Mutating a minibinder against a putative 3-methyladenine DNA glycosylase

The target is a putative 3-methyladenine DNA glycosylase from Bacteroidota, possibly one domain of it: MKLKPSFYQEFDALAAAQHLLGKVLVAQDDDGRSAGIIAETEAYMGRGDRASHAYGGKRTQRNASMYRNGGIAYVYLCYGIHHLFNVVVREIDEPQAVLIRAVIPRDGVARMNTRRNGRSTTNGPGTLTQALGITTADNGTDLNGQRIWIEDRGIWIPDEAVTTGPRIGVEYAGSDALLPYRFRFAPSHLQGK

The starting binder is: MSERELREYEEELESFEGQSDEDREAVDLFRRFARRYPGNPLLIKALAKTILKYLRKQARRRR

Here is the predicted structure of the unmutated complex.
């Protein structure tokens, strides 16, 4: 079942990052439908978070999607080669987001492998977007629409299966780099499903 | 998280507090986080472990 629009409003990024584990990220395009189970997330807590693009209320053309109401995709290009997909949460002018760092392929797996040049790995934020065909053209996409959305398929991840720790690659954020804003589970917790 | 468990983490973290401004900042971060998210013991524990790893690394570098 597609997540209700209220999901993206009622949770801050810290709670949403945890609740998104086990949900299914779906992309529909002219090639068909592709989907993966969200296995790793990071919370970016907005104005007070030194790791966030919106730290201190920074507002640029690049990060404008973060300031829209929750349920919007924020997609940007990193290092000129990786598209990073973020779920914007909270209300308008509350620039919080959840970065999706890994998925476990579930629908359109052959298509995803083809996009990955025969590789099956989608355990990195740039590899999952490549597999799903998500690019900066999708920046600002309404996650309540028909291009990219998130589904609850009844996959339960118990708390003890979740590994919690610091975000990756945010050393520039000083002591905020220590915050426990990254959540993941190992694919082995899905066996029998 | 029980008050006893929280105090135990605080005591260990505070044993590093006098070493540098950076170490003090990390301990203060823990205090602010635990105060802000008291219903999140798994997150508080994860942060405590991360900060202890960081502080122990800093202490070794000062030798």

All structures and binding outcomes here are computed predictions rather than measurements.

In the binder's second helix, E25 hydrogen-bonds to the target's S175, and F33 packs against the target's L179, P180 and Y181. Does an E25L and F33Y variant hold on as well as the starting design, our first incumbent? No, it is predicted to hold far less well, with no reliable bound arrangement. Leucine cannot make the hydrogen bond, and tyrosine brings a hydroxyl to a largely nonpolar patch, so either could be responsible.

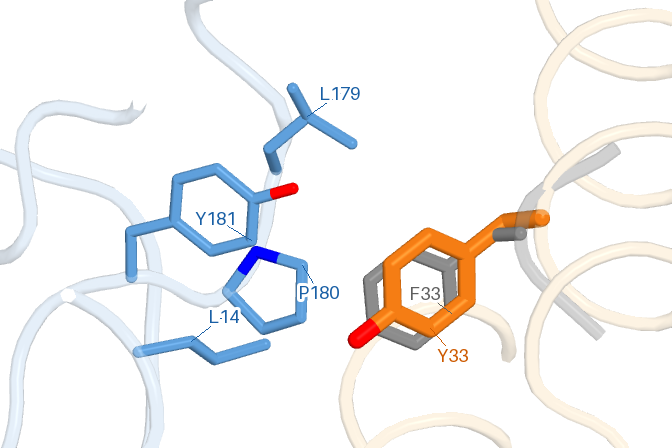
F33Y near the target's L179, P180 and Y181, with the old side chain in gray, the new one in orange and target residues in blue. In every panel, a dashed line is a polar contact in that particular model; some don't hold up in repeat predictions, and the text doesn't count them.

The binder's L29, in the second helix, touches the target's S175 and L179, while L47, in its third helix, rests on the target's L178 and P180. Do L29Y and L47S leave the target bound more firmly? No, far less firmly in the prediction, and the binder finds no convincing position. Tyrosine may be too bulky, or serine too small and polar to cover the target's leucine and proline.

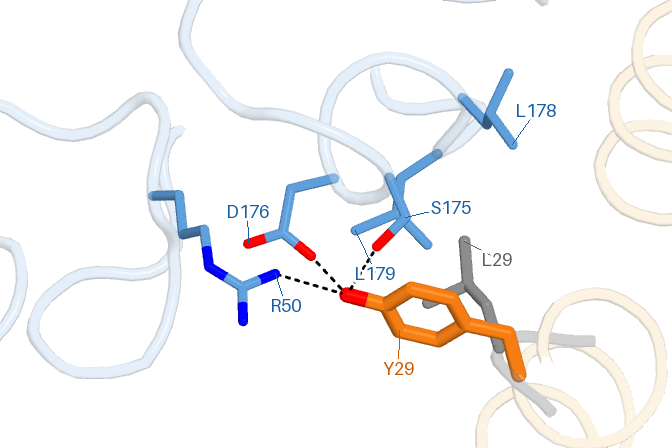
L29Y beside the target's S175, L178 and L179.

What happens with L43R and Y54P, given that the binder's L43 packs against the target's L14 and F183, and its Y54 against the target's L178? Predicted binding gets much weaker, and the placement becomes uncertain. Arginine puts a charge against hydrophobic side chains, while proline removes an aromatic contact and probably distorts the third helix. The starting design remains the incumbent.

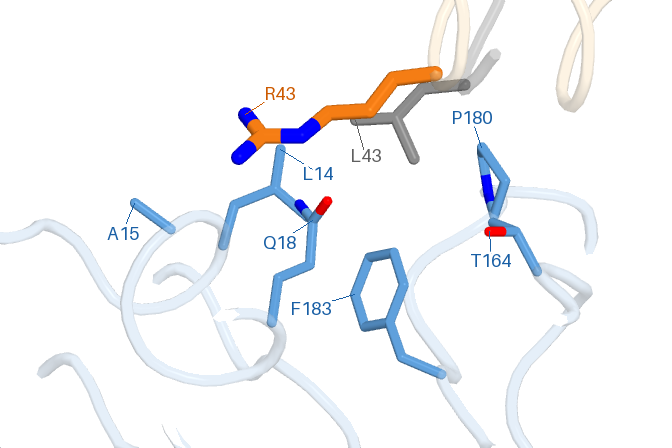
L43R near the target's L14, P180 and F183.

The binder's E8, in the first helix, has no lasting target contact, while T50, in the third, touches the target's P166 and L178. Does an E8R and T50N variant hold on as well as before? Yes, and far better by prediction, so it becomes the incumbent. N50 still touches P166 and now hydrogen-bonds to the backbone of L178, and the binder's L43 also reaches the target's P180. R8 makes no steady contact. The asparagine amide is the likelier cause, since a bond to the backbone could fix the helix in place, though both mutations arrive together.

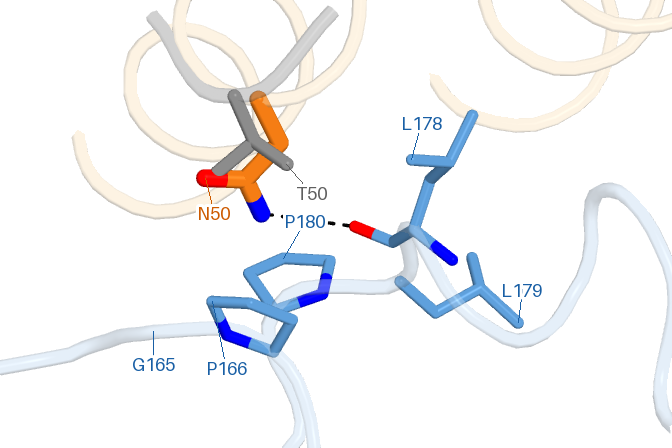
T50N beside the target's P166 and L178.

The incumbent's F33 and L47 together cover the target's stretch from L178 to Y181. Is the target bound more firmly with F33K and L47E? No, the computed grip is far weaker, and no dependable complex emerges. Burying charged groups against leucines and a proline would strip away their water with little in return, which probably explains the loss.

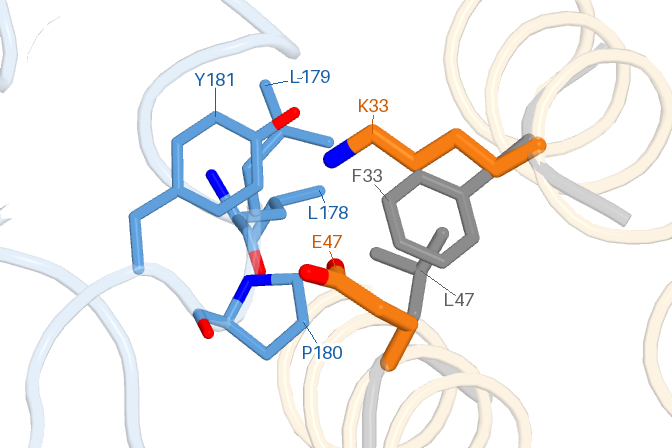
L47E and F33K near the target's L178, L179, P180 and Y181, with the variant laid onto the earlier design's pose.

The binder's N50 touches the target's P166 and bonds to the backbone of its L178, whereas the binder's terminal R63 has no steady partner. What happens if we go with N50T and R63Q? Binding is predicted to weaken sharply. Threonine touches both target residues but lacks the hydrogen bond. The binder's L43 also loses the target's P180, and its I51 loses the target's L178. Because R8 is still present and Q63 stays off the interface, this strengthens the case for asparagine.

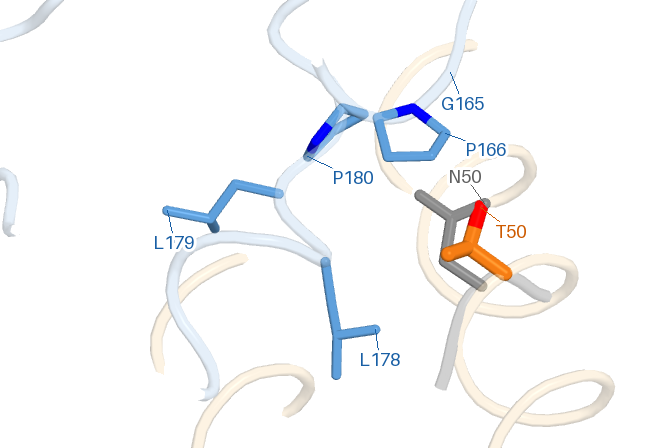
N50T beside the target's P166 and L178.

Does the binder hold on as well with F33Y and I51Y, which replace the ring on the target's L179, P180 and Y181 and a third-helix isoleucine on its L178? No, it is expected to hold much less well, and its position is unresolved. F33Y has now fared poorly with different partners, which casts suspicion on the hydroxyl, although a large ring at position 51 could also crowd the interface.

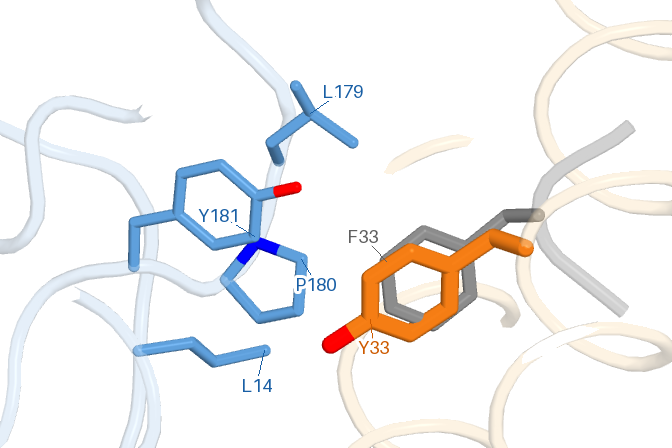
F33Y near the target's L14, L179, P180 and Y181.

Neither R4 nor E11, both in the binder's first helix, makes steady contact with the target. Do R4E and E11R leave it bound more firmly? Yes, more firmly in the prediction, and this variant becomes the incumbent. The new residues have no steady target partners either, and net charge is unchanged, so contacts do not explain the gain. Rearranged charges might stabilize the binder itself, but that is conjecture.

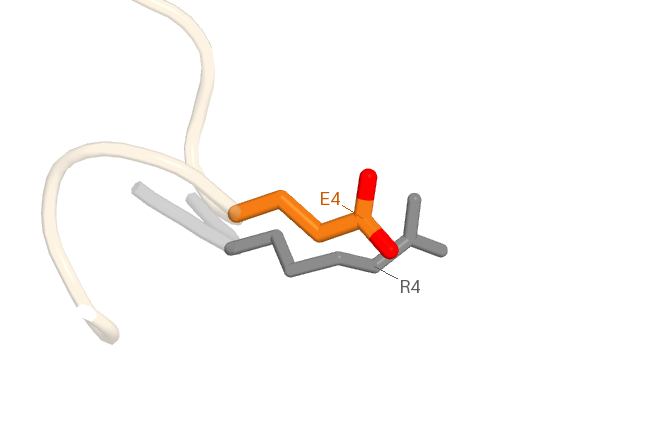
R4E, with no target residue close enough to be drawn.

The binder's L29 lies against the target's S175 and L179, and its A46, in the third helix, against the target's T164 and P180. What do L29K and A46Y do to binding? The model predicts a steep drop and cannot place the binder with assurance. Lysine may be a poor substitute for leucine's nonpolar packing, or a rigid tyrosine ring may not fit where alanine sat.

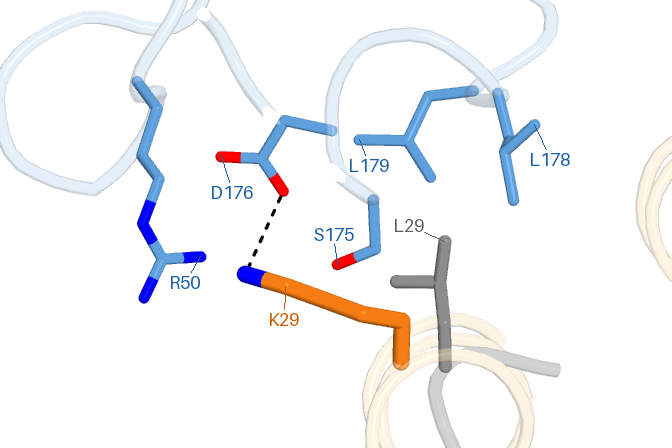
L29K beside the target's S175, D176 and L179.

In the binder's third helix, L42 has no regular target contact, while A46 touches the target's T164 and P180. Does an L42K and A46Q variant hold on as well as the incumbent? Yes, it is predicted to hold better, and it takes over. K42 hydrogen-bonds to the backbone of the target's D159 and V162, and Q46 keeps alanine's partners. The binder's L43 gains the target's T164, and its L47 regains the target's L179. Lysine's long reach and amino group plausibly add an anchor, while flexible glutamine shows that position 46 need not be small. Their separate contributions are unknown.

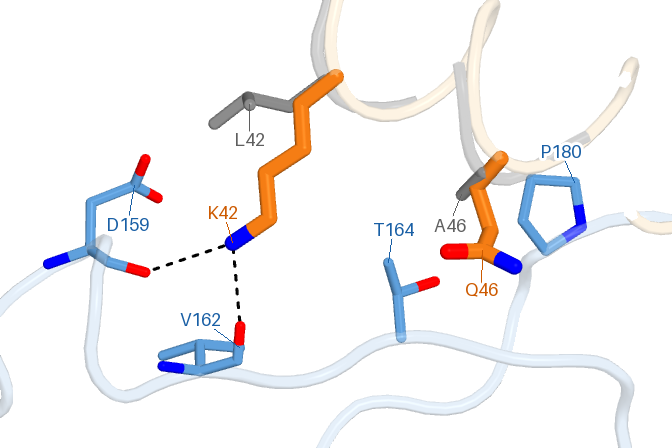
A46Q and L42K near the target's D159, V162, T164 and P180.

The binder's L43 now touches the target's L14, T164, P180 and F183, and its F33 still covers the target's L179, P180 and Y181. Would F33W and L43Y bind the target more firmly? No, far less firmly by computation, with no trustworthy docking. Both side chains grow, and L43 is already well surrounded, so crowding is a reasonable guess.

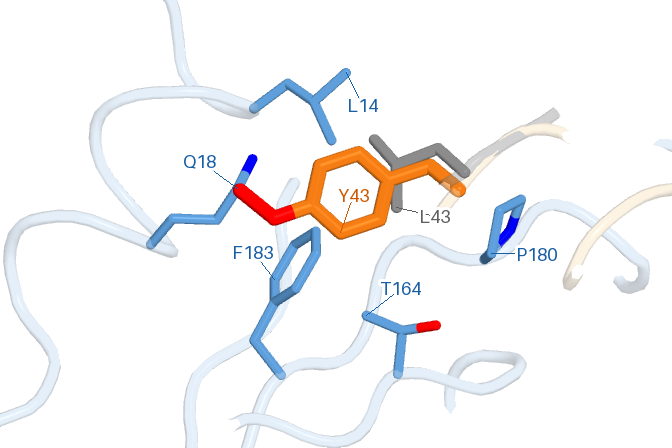
L43Y among the target's L14, T164, P180 and F183.

What if F33W, again replacing the ring on the target's L179, P180 and Y181, is paired with I51L, where isoleucine touches the target's L178? Predicted binding gets much weaker. W33 touches the target's L14, L179 and Y181 and hydrogen-bonds to Y181, but misses P180. L51 keeps its partner, while the binder's L47 loses the target's L178. The larger ring may shift the packing, and the added hydrogen bond does not rescue the variant.

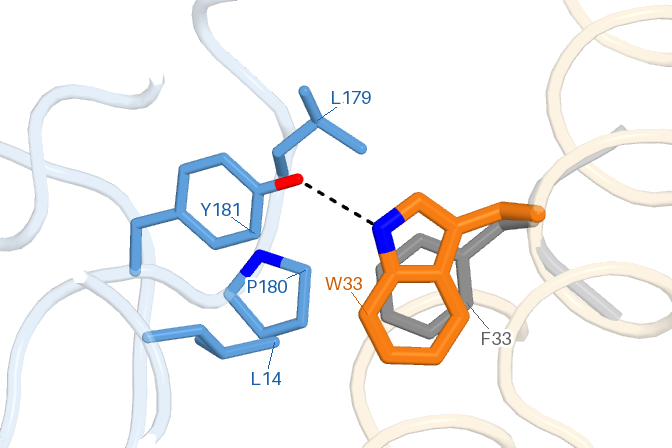
F33W near the target's L14, L179, P180 and Y181.

The binder's K42 bonds to the backbone of the target's D159 and V162, and its F33 spans the target's L179 to Y181. Does an F33V and K42V variant hold on as well as before? No, the modelled hold is far poorer. V33 only grazes L179, V42 has no lasting contact, and the binder's L43 comes away from the target's L14, T164 and F183. Valine seems too short to replace the ring, and its side chain cannot make lysine's hydrogen bonds.

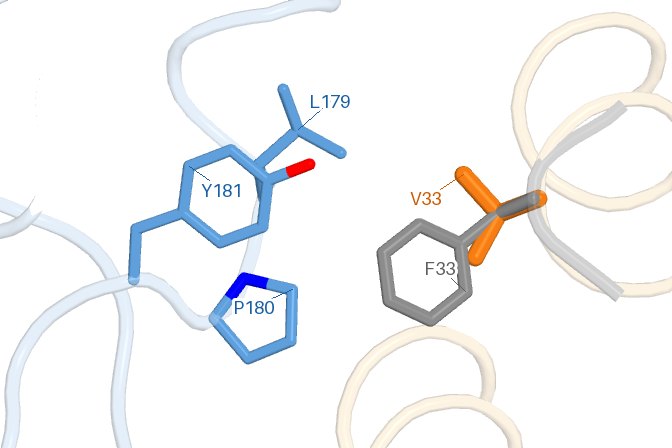
F33V beside the target's L179, P180 and Y181.

Is the target bound more firmly with K42S and L43V, which alter the lysine bonded to its D159 and V162 backbone and the leucine against its L14, T164, P180 and F183? No, the prediction is for far looser binding, without a credible bound position. Both replacements are shorter, so serine probably cannot reach the backbone and valine may leave a gap.

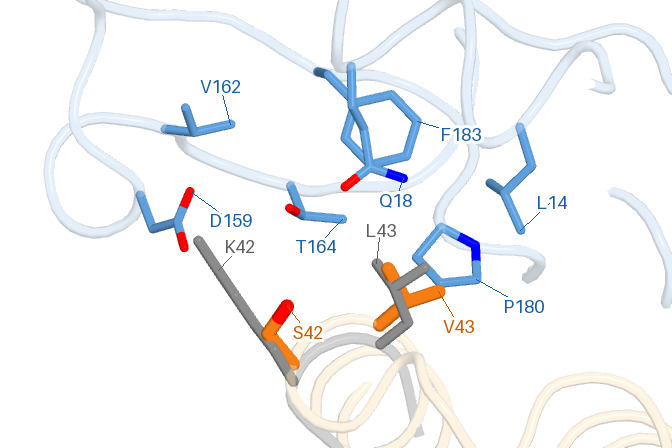
L43V and K42S near the target's L14, D159, V162, T164, P180 and F183.

The binder's L47 sits on the target's L178, L179 and P180, and its F33 on the target's L179, P180 and Y181. What happens to binding with F33Y and L47Y? It is computed to fall greatly, and the complex is left ill-defined. Two larger side chains, each tipped with a hydroxyl, may compete for the same hydrophobic loop. The incumbent stays.

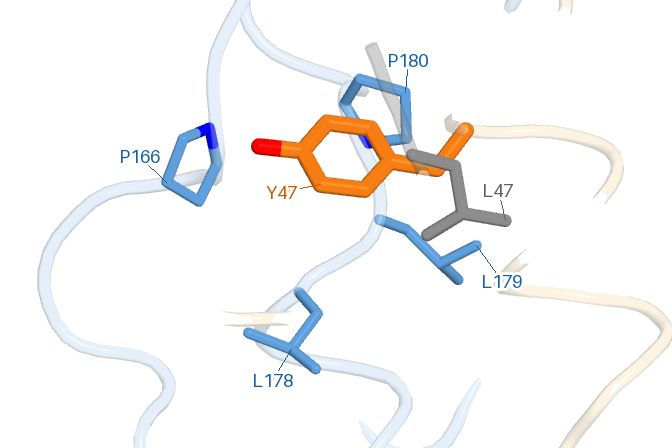
L47Y near the target's P166, L178, L179 and P180.

Does the binder hold on as well with F33M and K42L, replacing the ring on the target's L179, P180 and Y181 and the lysine bonded to its D159 and V162 backbone? No, it is predicted to hold far less well. M33 reaches only L179, and L42 makes no steady contact. The binder's Y37 loses the target's L14, and its L43 loses the target's T164 and F183. Methionine lacks the ring's broad face and leucine lacks the amino group, so hydrophobicity alone appears insufficient.

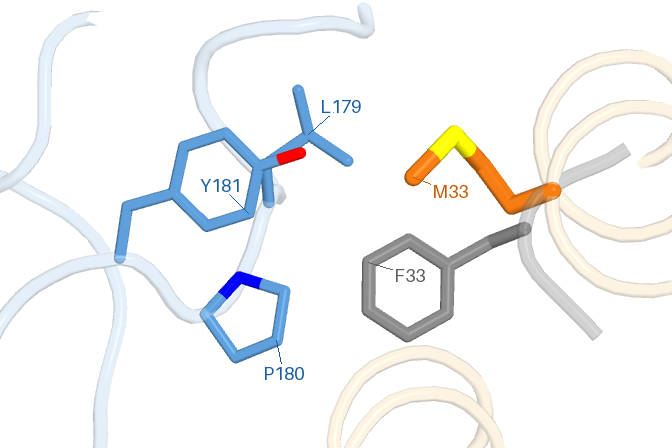
F33M beside the target's L179, P180 and Y181.

The best design overall, predicted to bind far better than the start, carries R4E, E8R, E11R, L42K, A46Q and T50N: MSEEELRRYERELESFEGQSDEDREAVDLFRRFARRYPGNPKLIKQLAKNILKYLRKQARRRR

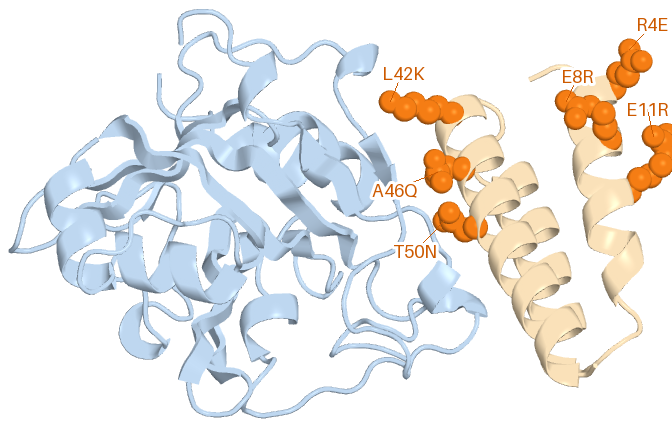
The whole final complex, with the target in pale blue, the binder in pale orange and side chains that differ from the start as orange spheres.

What does this target want from a binder? The predictions favor close nonpolar packing on its loop from L178 to Y181 and on its L14 and F183. The binder supplies this with phenylalanine at 33 and leucines at 29, 43 and 47, supported by Y37, I51 and Y54.

Around that core, the predictions favor polar side chains that reach the target's backbone: asparagine at binder position 50 for L178, and lysine at 42 for D159 and V162. Glutamine fits at 46. The binder's E25 hydrogen-bonds to the target's S175 and, in the final model, forms a salt bridge with the target's R50.

They disfavor charges in the nonpolar core, enlarging or shrinking its side chains, proline in the third helix and giving up the backbone hydrogen bonds. Every variant that replaces the binder's F33, L29, L43 or L47 is predicted to bind far worse, though each carries two mutations, so the blame cannot be assigned precisely.